The nanobody covered a largely β-sheet surface of a bacterial acylphosphatase, together with an adjoining loop. Exposed hydrophobic side chains on this face lay among charged and amide-bearing residues. All structures and binding outcomes described here were computed rather than measured.

Target sequence: MEARAEIIVNGLVQGVGFRYFVYREAQSLGLNGFVKNLYTGEVLTVVEGDKALIEELIKKIKIGPMHASVKNCFVNWQETKNEFDDFNIR

Starting nanobody, numbered sequentially along the chain: EVQLVESGGGLVQPGGSLTLSCAASGFTFSSSVMAWYRQAPGKKRELVAGIAIEGGTFYMDSVKGRFTISRDNAKNSVYLQMNSLRAEDTAVYYCARLASLESLMLGEGHWGQGTLVTVSS

The two are predicted to dock like this:
């Protein structure tokens, strides 16, 4: 089932390779979208694809890369807009 | 026209409770991310809590476990239950409508005129 999610994490999540971590995991899962740093200190992921695979990505995002410390993870599920054909770091 | 009307603020003693309400109109409430922000005198407005379109919630660490955000899409309303209030919770509280989680984190949305909460003995 195709789905879309916005995923926000806070904590020690910038400057620790988080965006590249998400990029690699999303590509491995065949998911499309983007990941970016917010100037307020969070990391935002917007992703489309199979819902079960997005759920797997969320599990990995909650763990994060080595040296990251994820305090909170906020997920906003949406209907897919089918607007991405790859996954990018922004 | 987007309208957000906050109510329920007042004076309360430390340890007390208040329920804030926000009545919304002029937009599709059920498809909006809603949030509460607050601004203490001389400080920047800060996010307090957010609620996603499907009802998932997010709380800043300073209020987690004490505040509860909820929404009633049938009544176009969002609520903030505030328990165990502390002096540092004193602020004007704003209800906000956001298009996305990005906007919520950046504080880029529509908000009302606010309701004052004062926590003092």

In the starting model, the binder's CDR2 lay along the target strand running from Asn72 to Trp77. In CDR3, Leu101, Met105 and Leu106 between them covered target Ile8, Leu38, Tyr39 and Phe74. Binder Asp61 and Glu102 formed salt bridges with target Lys71 and Lys36, respectively. Each trial mutated the best binder so far, termed the reference, and was compared with it.

Trial 1 combined Ala52→Gln with Leu106→Tyr, and predicted affinity fell sharply. Binder Ala52 had rested against target Phe74 and Asn76, and Leu106 against target Tyr39. The variant could not be placed reliably, so crowding by either larger side chain was only a possible explanation.

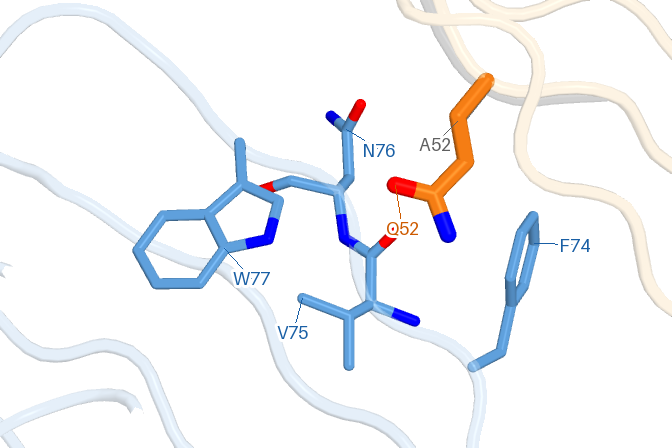
Ala52→Gln laid onto the reference pose near target Phe74, Val75, Asn76 and Trp77, with the old side chain gray, the new one orange and target residues blue. Each close-up shows one of several predicted models, with close polar atoms joined by dashes; the text counts only contacts that most of the models share.

In trial 2, Ala99→Arg raised predicted affinity. This CDR3 position went from no stable contact to grazing target Gln78, and binder Phe58 gained a contact with target Asn10. A long polar side chain may suit the amide at this edge, although so light a contact explained little. The variant became the reference.

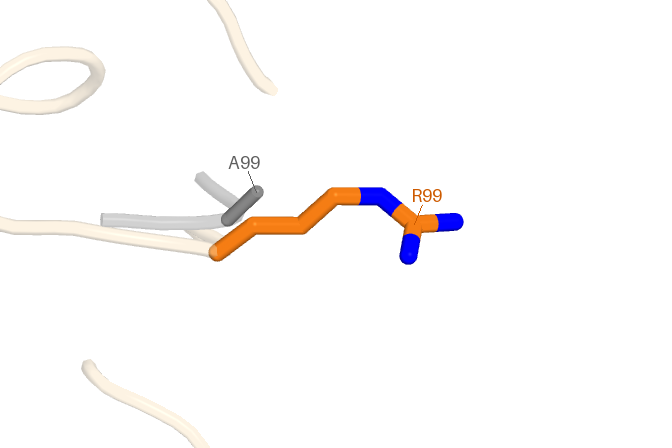
Ala99→Arg, with no target residue near enough to be drawn.

With Glu54→Val and Gly56→Phe in trial 3, predicted affinity fell steeply. In the reference, Glu54 lay against target Trp77 and Gly56 skimmed target Phe74. No dependable binding mode emerged; a phenyl ring may not have fitted in place of glycine, but the valine could also have contributed.

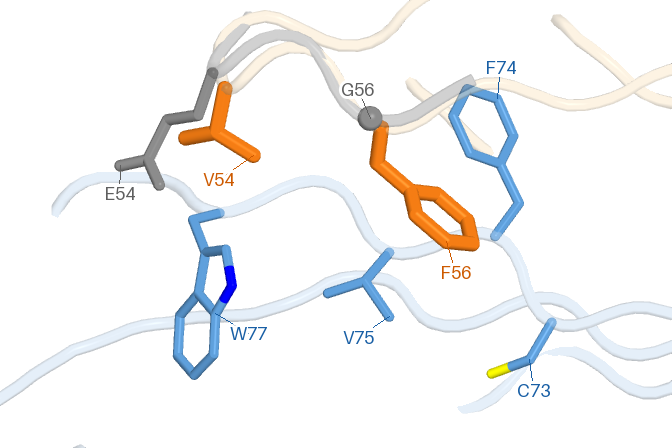
Gly56→Phe and Glu54→Val superimposed on the reference pose, with target Cys73, Phe74, Val75 and Trp77.

Trial 4 introduced Gly50→Tyr and Phe58→Ile and produced a large fall in predicted affinity. Binder Gly50 had just reached target Phe74, while Phe58 had spanned target Asn10, Asn72 and Phe74. Redistributing bulk around the target's ring may have spoiled the fit, though the new arrangement was uncertain.

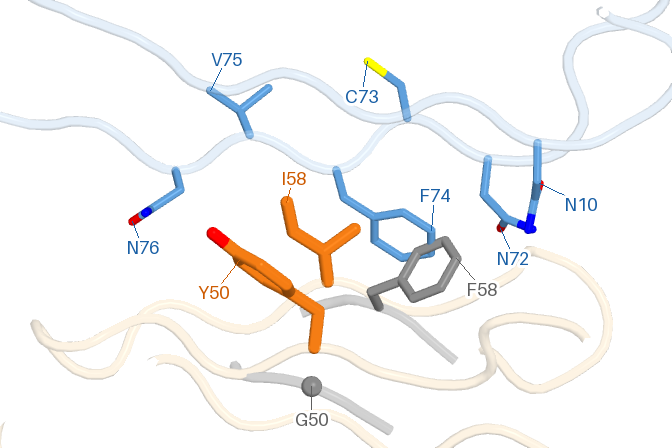
Phe58→Ile and Gly50→Tyr beside target Asn10 and the strand from Asn72 to Asn76.

Ile53→Tyr and Phe58→Asp, in trial 5, greatly lowered predicted affinity. Binder Ile53 had made a backbone hydrogen bond to target Asn76. The new contacts could not be trusted, but exchanging an aromatic ring for a carboxylate beside target Phe74 was one plausible cost.

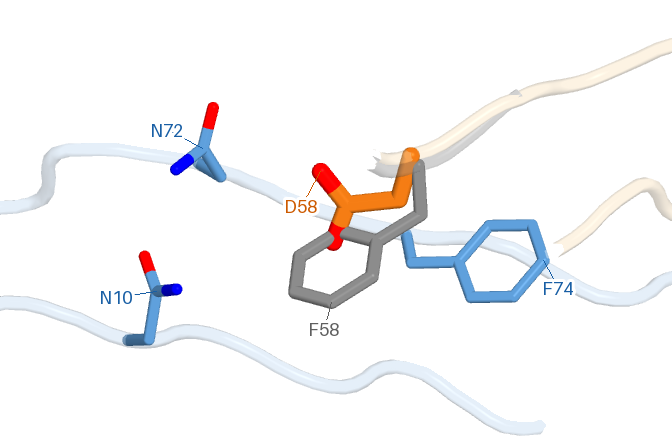
Phe58→Asp laid onto the reference pose, with target Asn10, Asn72 and Phe74.

Trial 6 paired Ile51→Glu with Thr57→Leu, and predicted affinity fell. Both positions kept their marginal contact with target Phe74, but binder Phe58 lost target Asn10 and Asn72. This suggested an indirect effect on how CDR2 sat against the sheet.

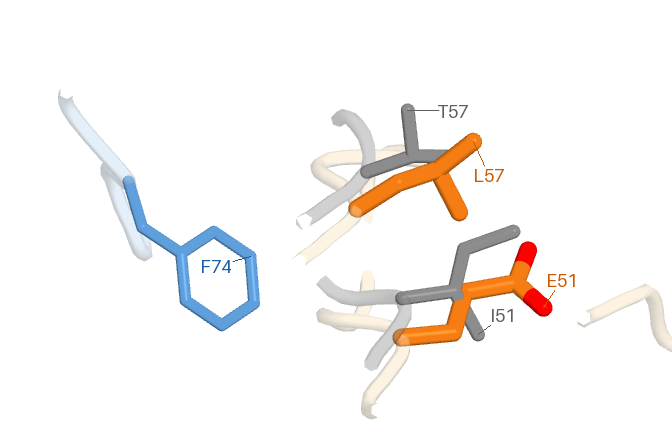
Ile51→Glu and Thr57→Leu near target Phe74.

After Phe58→Ser and Leu106→Phe in trial 7, predicted affinity fell sharply, and the complex was poorly defined. Serine offered little to replace the ring that had met target Phe74, while phenylalanine altered the shape facing target Tyr39. Their effects could not be separated.

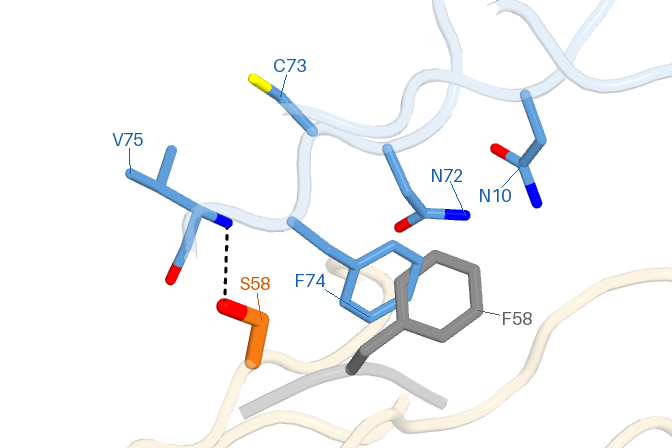
Phe58→Ser with target Asn10, Asn72, Cys73, Phe74 and Val75.

Trial 8 tested Gly50→Met and Glu102→Trp, which sent predicted affinity far below the reference. Tryptophan could not replace the glutamate's salt bridge to target Lys36, and methionine added bulk near target Phe74. Either might explain why the binder found no convincing position.

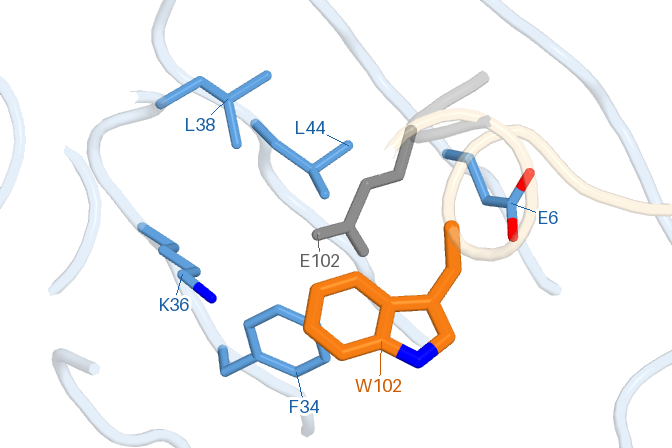
Glu102→Trp among target Glu6, Phe34, Lys36, Leu38 and Leu44.

In trial 9, Ala52→Leu alone caused a steep fall in predicted affinity. The alanine's contacts with target Phe74 and Asn76 gave way to an unreliable complex. Together with trial 1, this suggested room for a methyl group but not for a longer side chain, polar or hydrophobic.

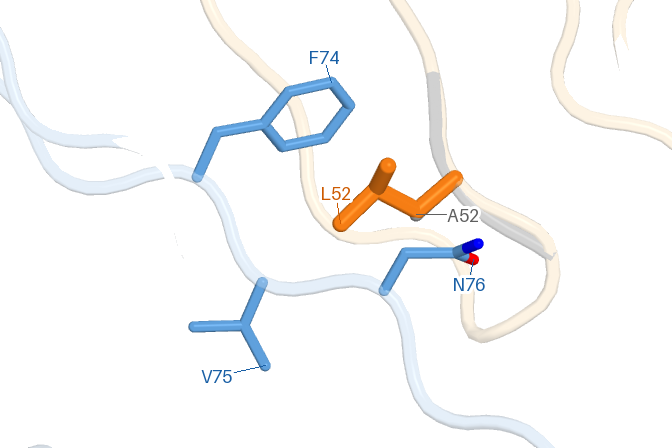
Ala52→Leu overlaid on the reference pose, with target Phe74, Val75 and Asn76.

Glu54→Ala with Phe58→Met left predicted affinity about unchanged in trial 10. Binder position 54 lost target Trp77, and Met58 retained only target Phe74, which binder Leu104 now also contacted. Gains and losses may have cancelled, but neither original side chain appeared indispensable.

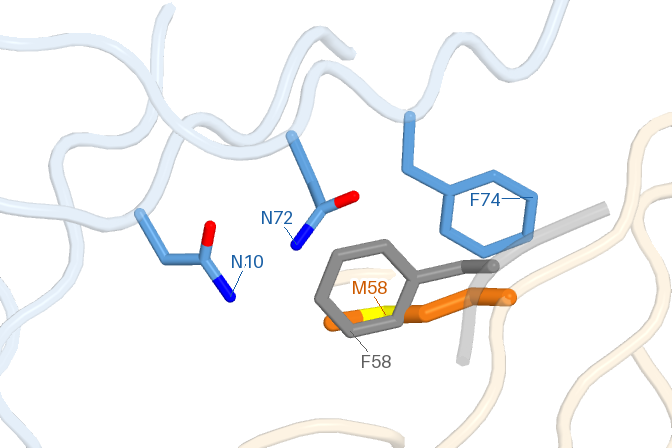
Phe58→Met beside target Asn10, Asn72 and Phe74.

Trial 11 made Val33→Tyr and Tyr59→Phe, and predicted affinity fell greatly. The original residues had only brushed target Asn76 and Asn72, respectively. Without a trustworthy model, crowding by the new CDR1 ring could not be distinguished from loss of the hydroxyl at binder position 59.

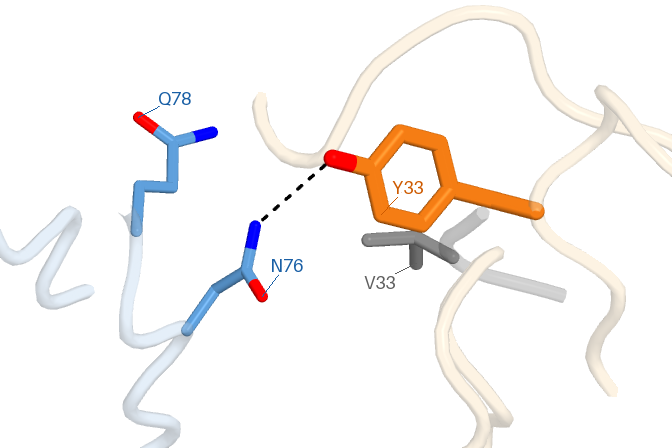
Val33→Tyr near target Asn76 and Gln78.

When Phe58→Met and Met105→Ile were combined in trial 12, predicted affinity held roughly level. Binder Met58 again kept only target Phe74. The isoleucine, also hydrophobic, preserved the contacts of Met105 with target Ile8, Leu38 and Glu42.

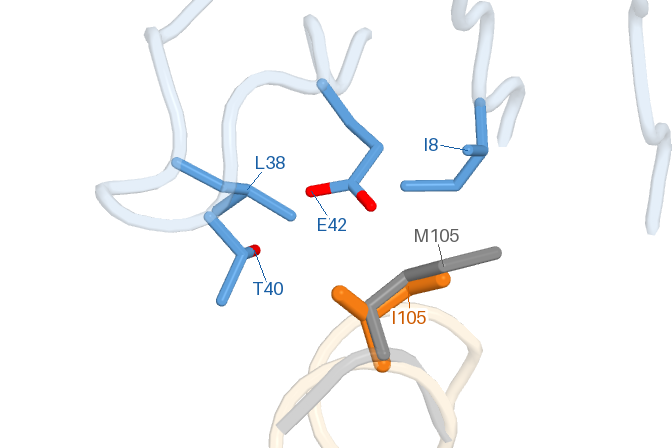
Met105→Ile with target Ile8, Leu38, Thr40 and Glu42.

In trial 13, Phe58→Met and Leu106→Val lowered predicted affinity. Binder Met58 behaved as before, and Val106 still met target Tyr39. Since Met58 had been tolerated in other pairings, poorer coverage of that ring by the shorter valine seemed the likelier cause.

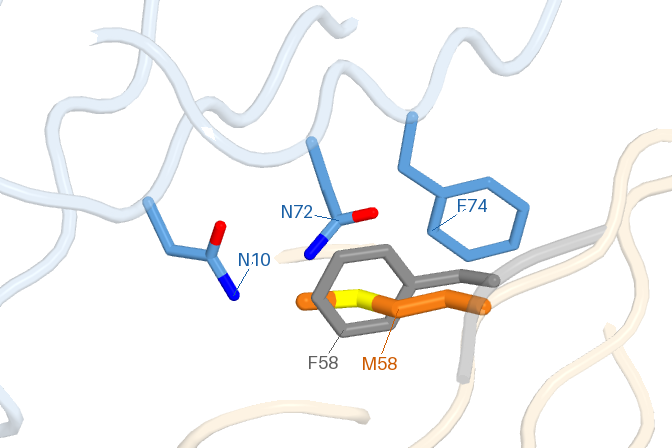
Phe58→Met and target Asn10, Asn72 and Phe74.

Trial 14 joined Ile51→Leu to Gly56→Ala, and predicted affinity fell. The alanine made fuller contact with target Phe74, while binder position 51 stayed marginal. Binder Phe58 lost target Asn10 and Asn72, as it had when Ile51 was replaced in trial 6, hinting that the isoleucine helped position CDR2.

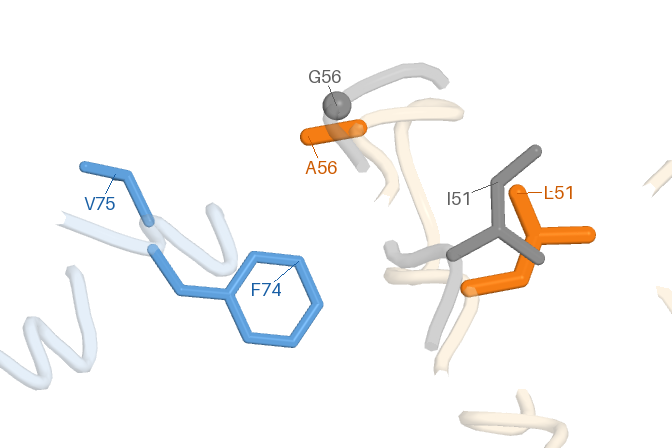
Gly56→Ala and Ile51→Leu near target Phe74 and Val75.

Met105→Ile on its own, in trial 15, reduced predicted affinity. The shorter, branched side chain kept target Ile8 and Glu42 but no longer reached Leu38, and binder Phe58 lost target Asn10. The level result of trial 12 therefore suggested that Met58 had offset a cost of this mutation.

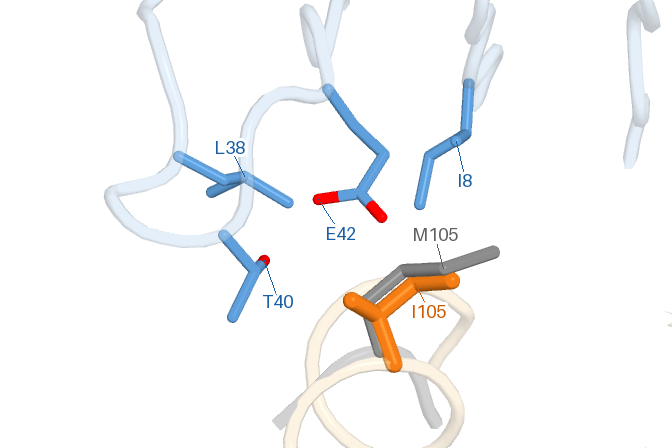
Met105→Ile facing target Ile8, Leu38, Thr40 and Glu42.

Trial 16 combined Gly56→Ala with Phe58→Met, and predicted affinity rose. Although contacts with target Asn10 and Asn72 were given up at position 58, binder Ala56, Met58 and Leu104 now gathered around target Phe74. Flexible methionine may have accommodated the added methyl better than phenylalanine had in trial 14, though that variant also carried Leu51. Both mutations joined Arg99 in the reference.

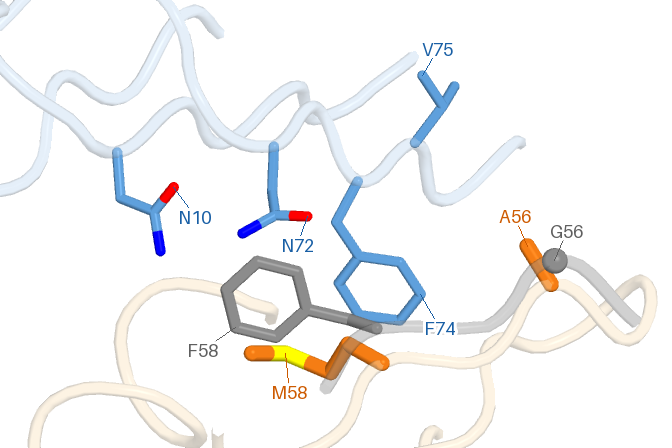
Phe58→Met and Gly56→Ala with target Asn10, Asn72, Phe74 and Val75.

With Ile53→Gln and Ser103→Glu in trial 17, predicted affinity rose. Glutamine kept the backbone hydrogen bond and packing with target Asn76 and added hydrogen bonds to target Asn76 and Gln78, which an isoleucine side chain cannot form. Binder position 103 had no stable contact before or after, making Gln53 the more plausible contributor, although it was not tested alone. Both were carried forward.

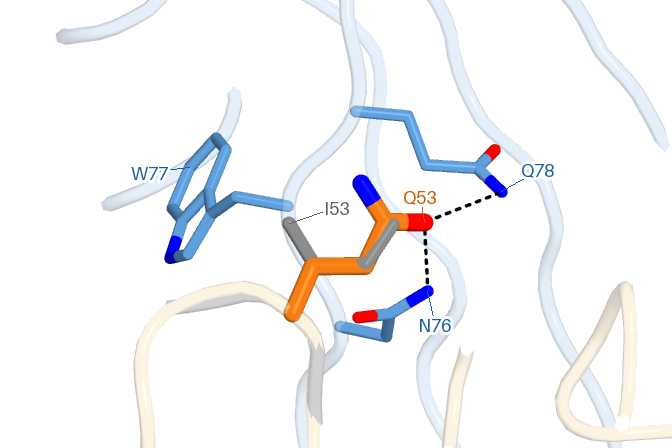
Ile53→Gln beside target Asn76, Trp77 and Gln78.

Trial 18 tested Gly50→Phe, and predicted affinity fell sharply. Glycine had lain at the edge of target Phe74, and with a ring in its place the binder could not be positioned reliably. Tyrosine and methionine had accompanied similar losses, consistent with a lack of space.

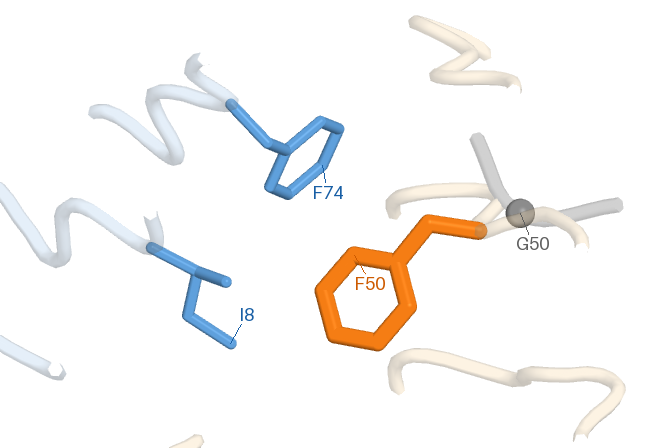
Gly50→Phe near target Ile8 and Phe74.

In trial 19, Arg99→Tyr brought a large fall in predicted affinity. Tyrosine grazed target Gln78 as arginine had, but binder Gln53 lost a hydrogen bond and its packing with target Asn76. The rigid ring may have disturbed a polar network that flexible arginine left intact.

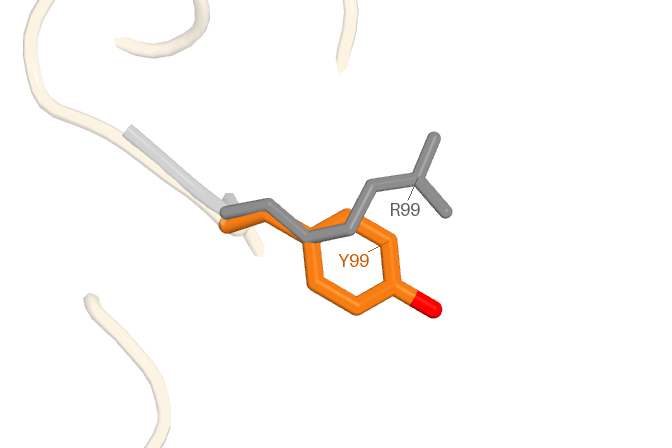
Arg99→Tyr, with no target residue within drawing distance.

The best design was that of trial 17, carrying Ile53→Gln, Gly56→Ala, Phe58→Met, Ala99→Arg and Ser103→Glu. Its interface was modelled with confidence, and its predicted affinity was far above that of the start.

Final sequence: EVQLVESGGGLVQPGGSLTLSCAASGFTFSSSVMAWYRQAPGKKRELVAGIAQEGATMYMDSVKGRFTISRDNAKNSVYLQMNSLRAEDTAVYYCARLRSLEELMLGEGHWGQGTLVTVSS

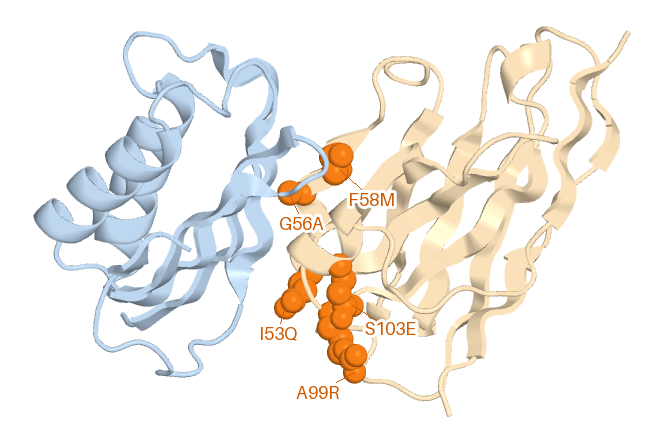
The final complex, with the target pale blue, the binder pale orange and side chains that differ from the start as orange spheres.

Overall, the predictions favored a binder that surrounded target Phe74 with small or flexible hydrophobic side chains: Ala52, Ala56, Met58, Leu101 and Leu104. Near target Asn76 and Gln78, they favored a hydrogen-bonding glutamine at binder position 53 and arginine over alanine or tyrosine at 99. Binder Met105 over target Ile8 and Leu38, and Leu106 on target Tyr39, appeared preferable to shorter, β-branched residues, while the acidic Asp61 and Glu102 retained their salt bridges to target lysines. The clearest changes to avoid were bulk at binder positions 50 and 52 and tyrosine at 99. On the weaker evidence of paired mutations, the predictions also disfavored replacing Ile51, placing a small polar residue at 58, or adding aromatic rings at 33, 56, 102 or 106.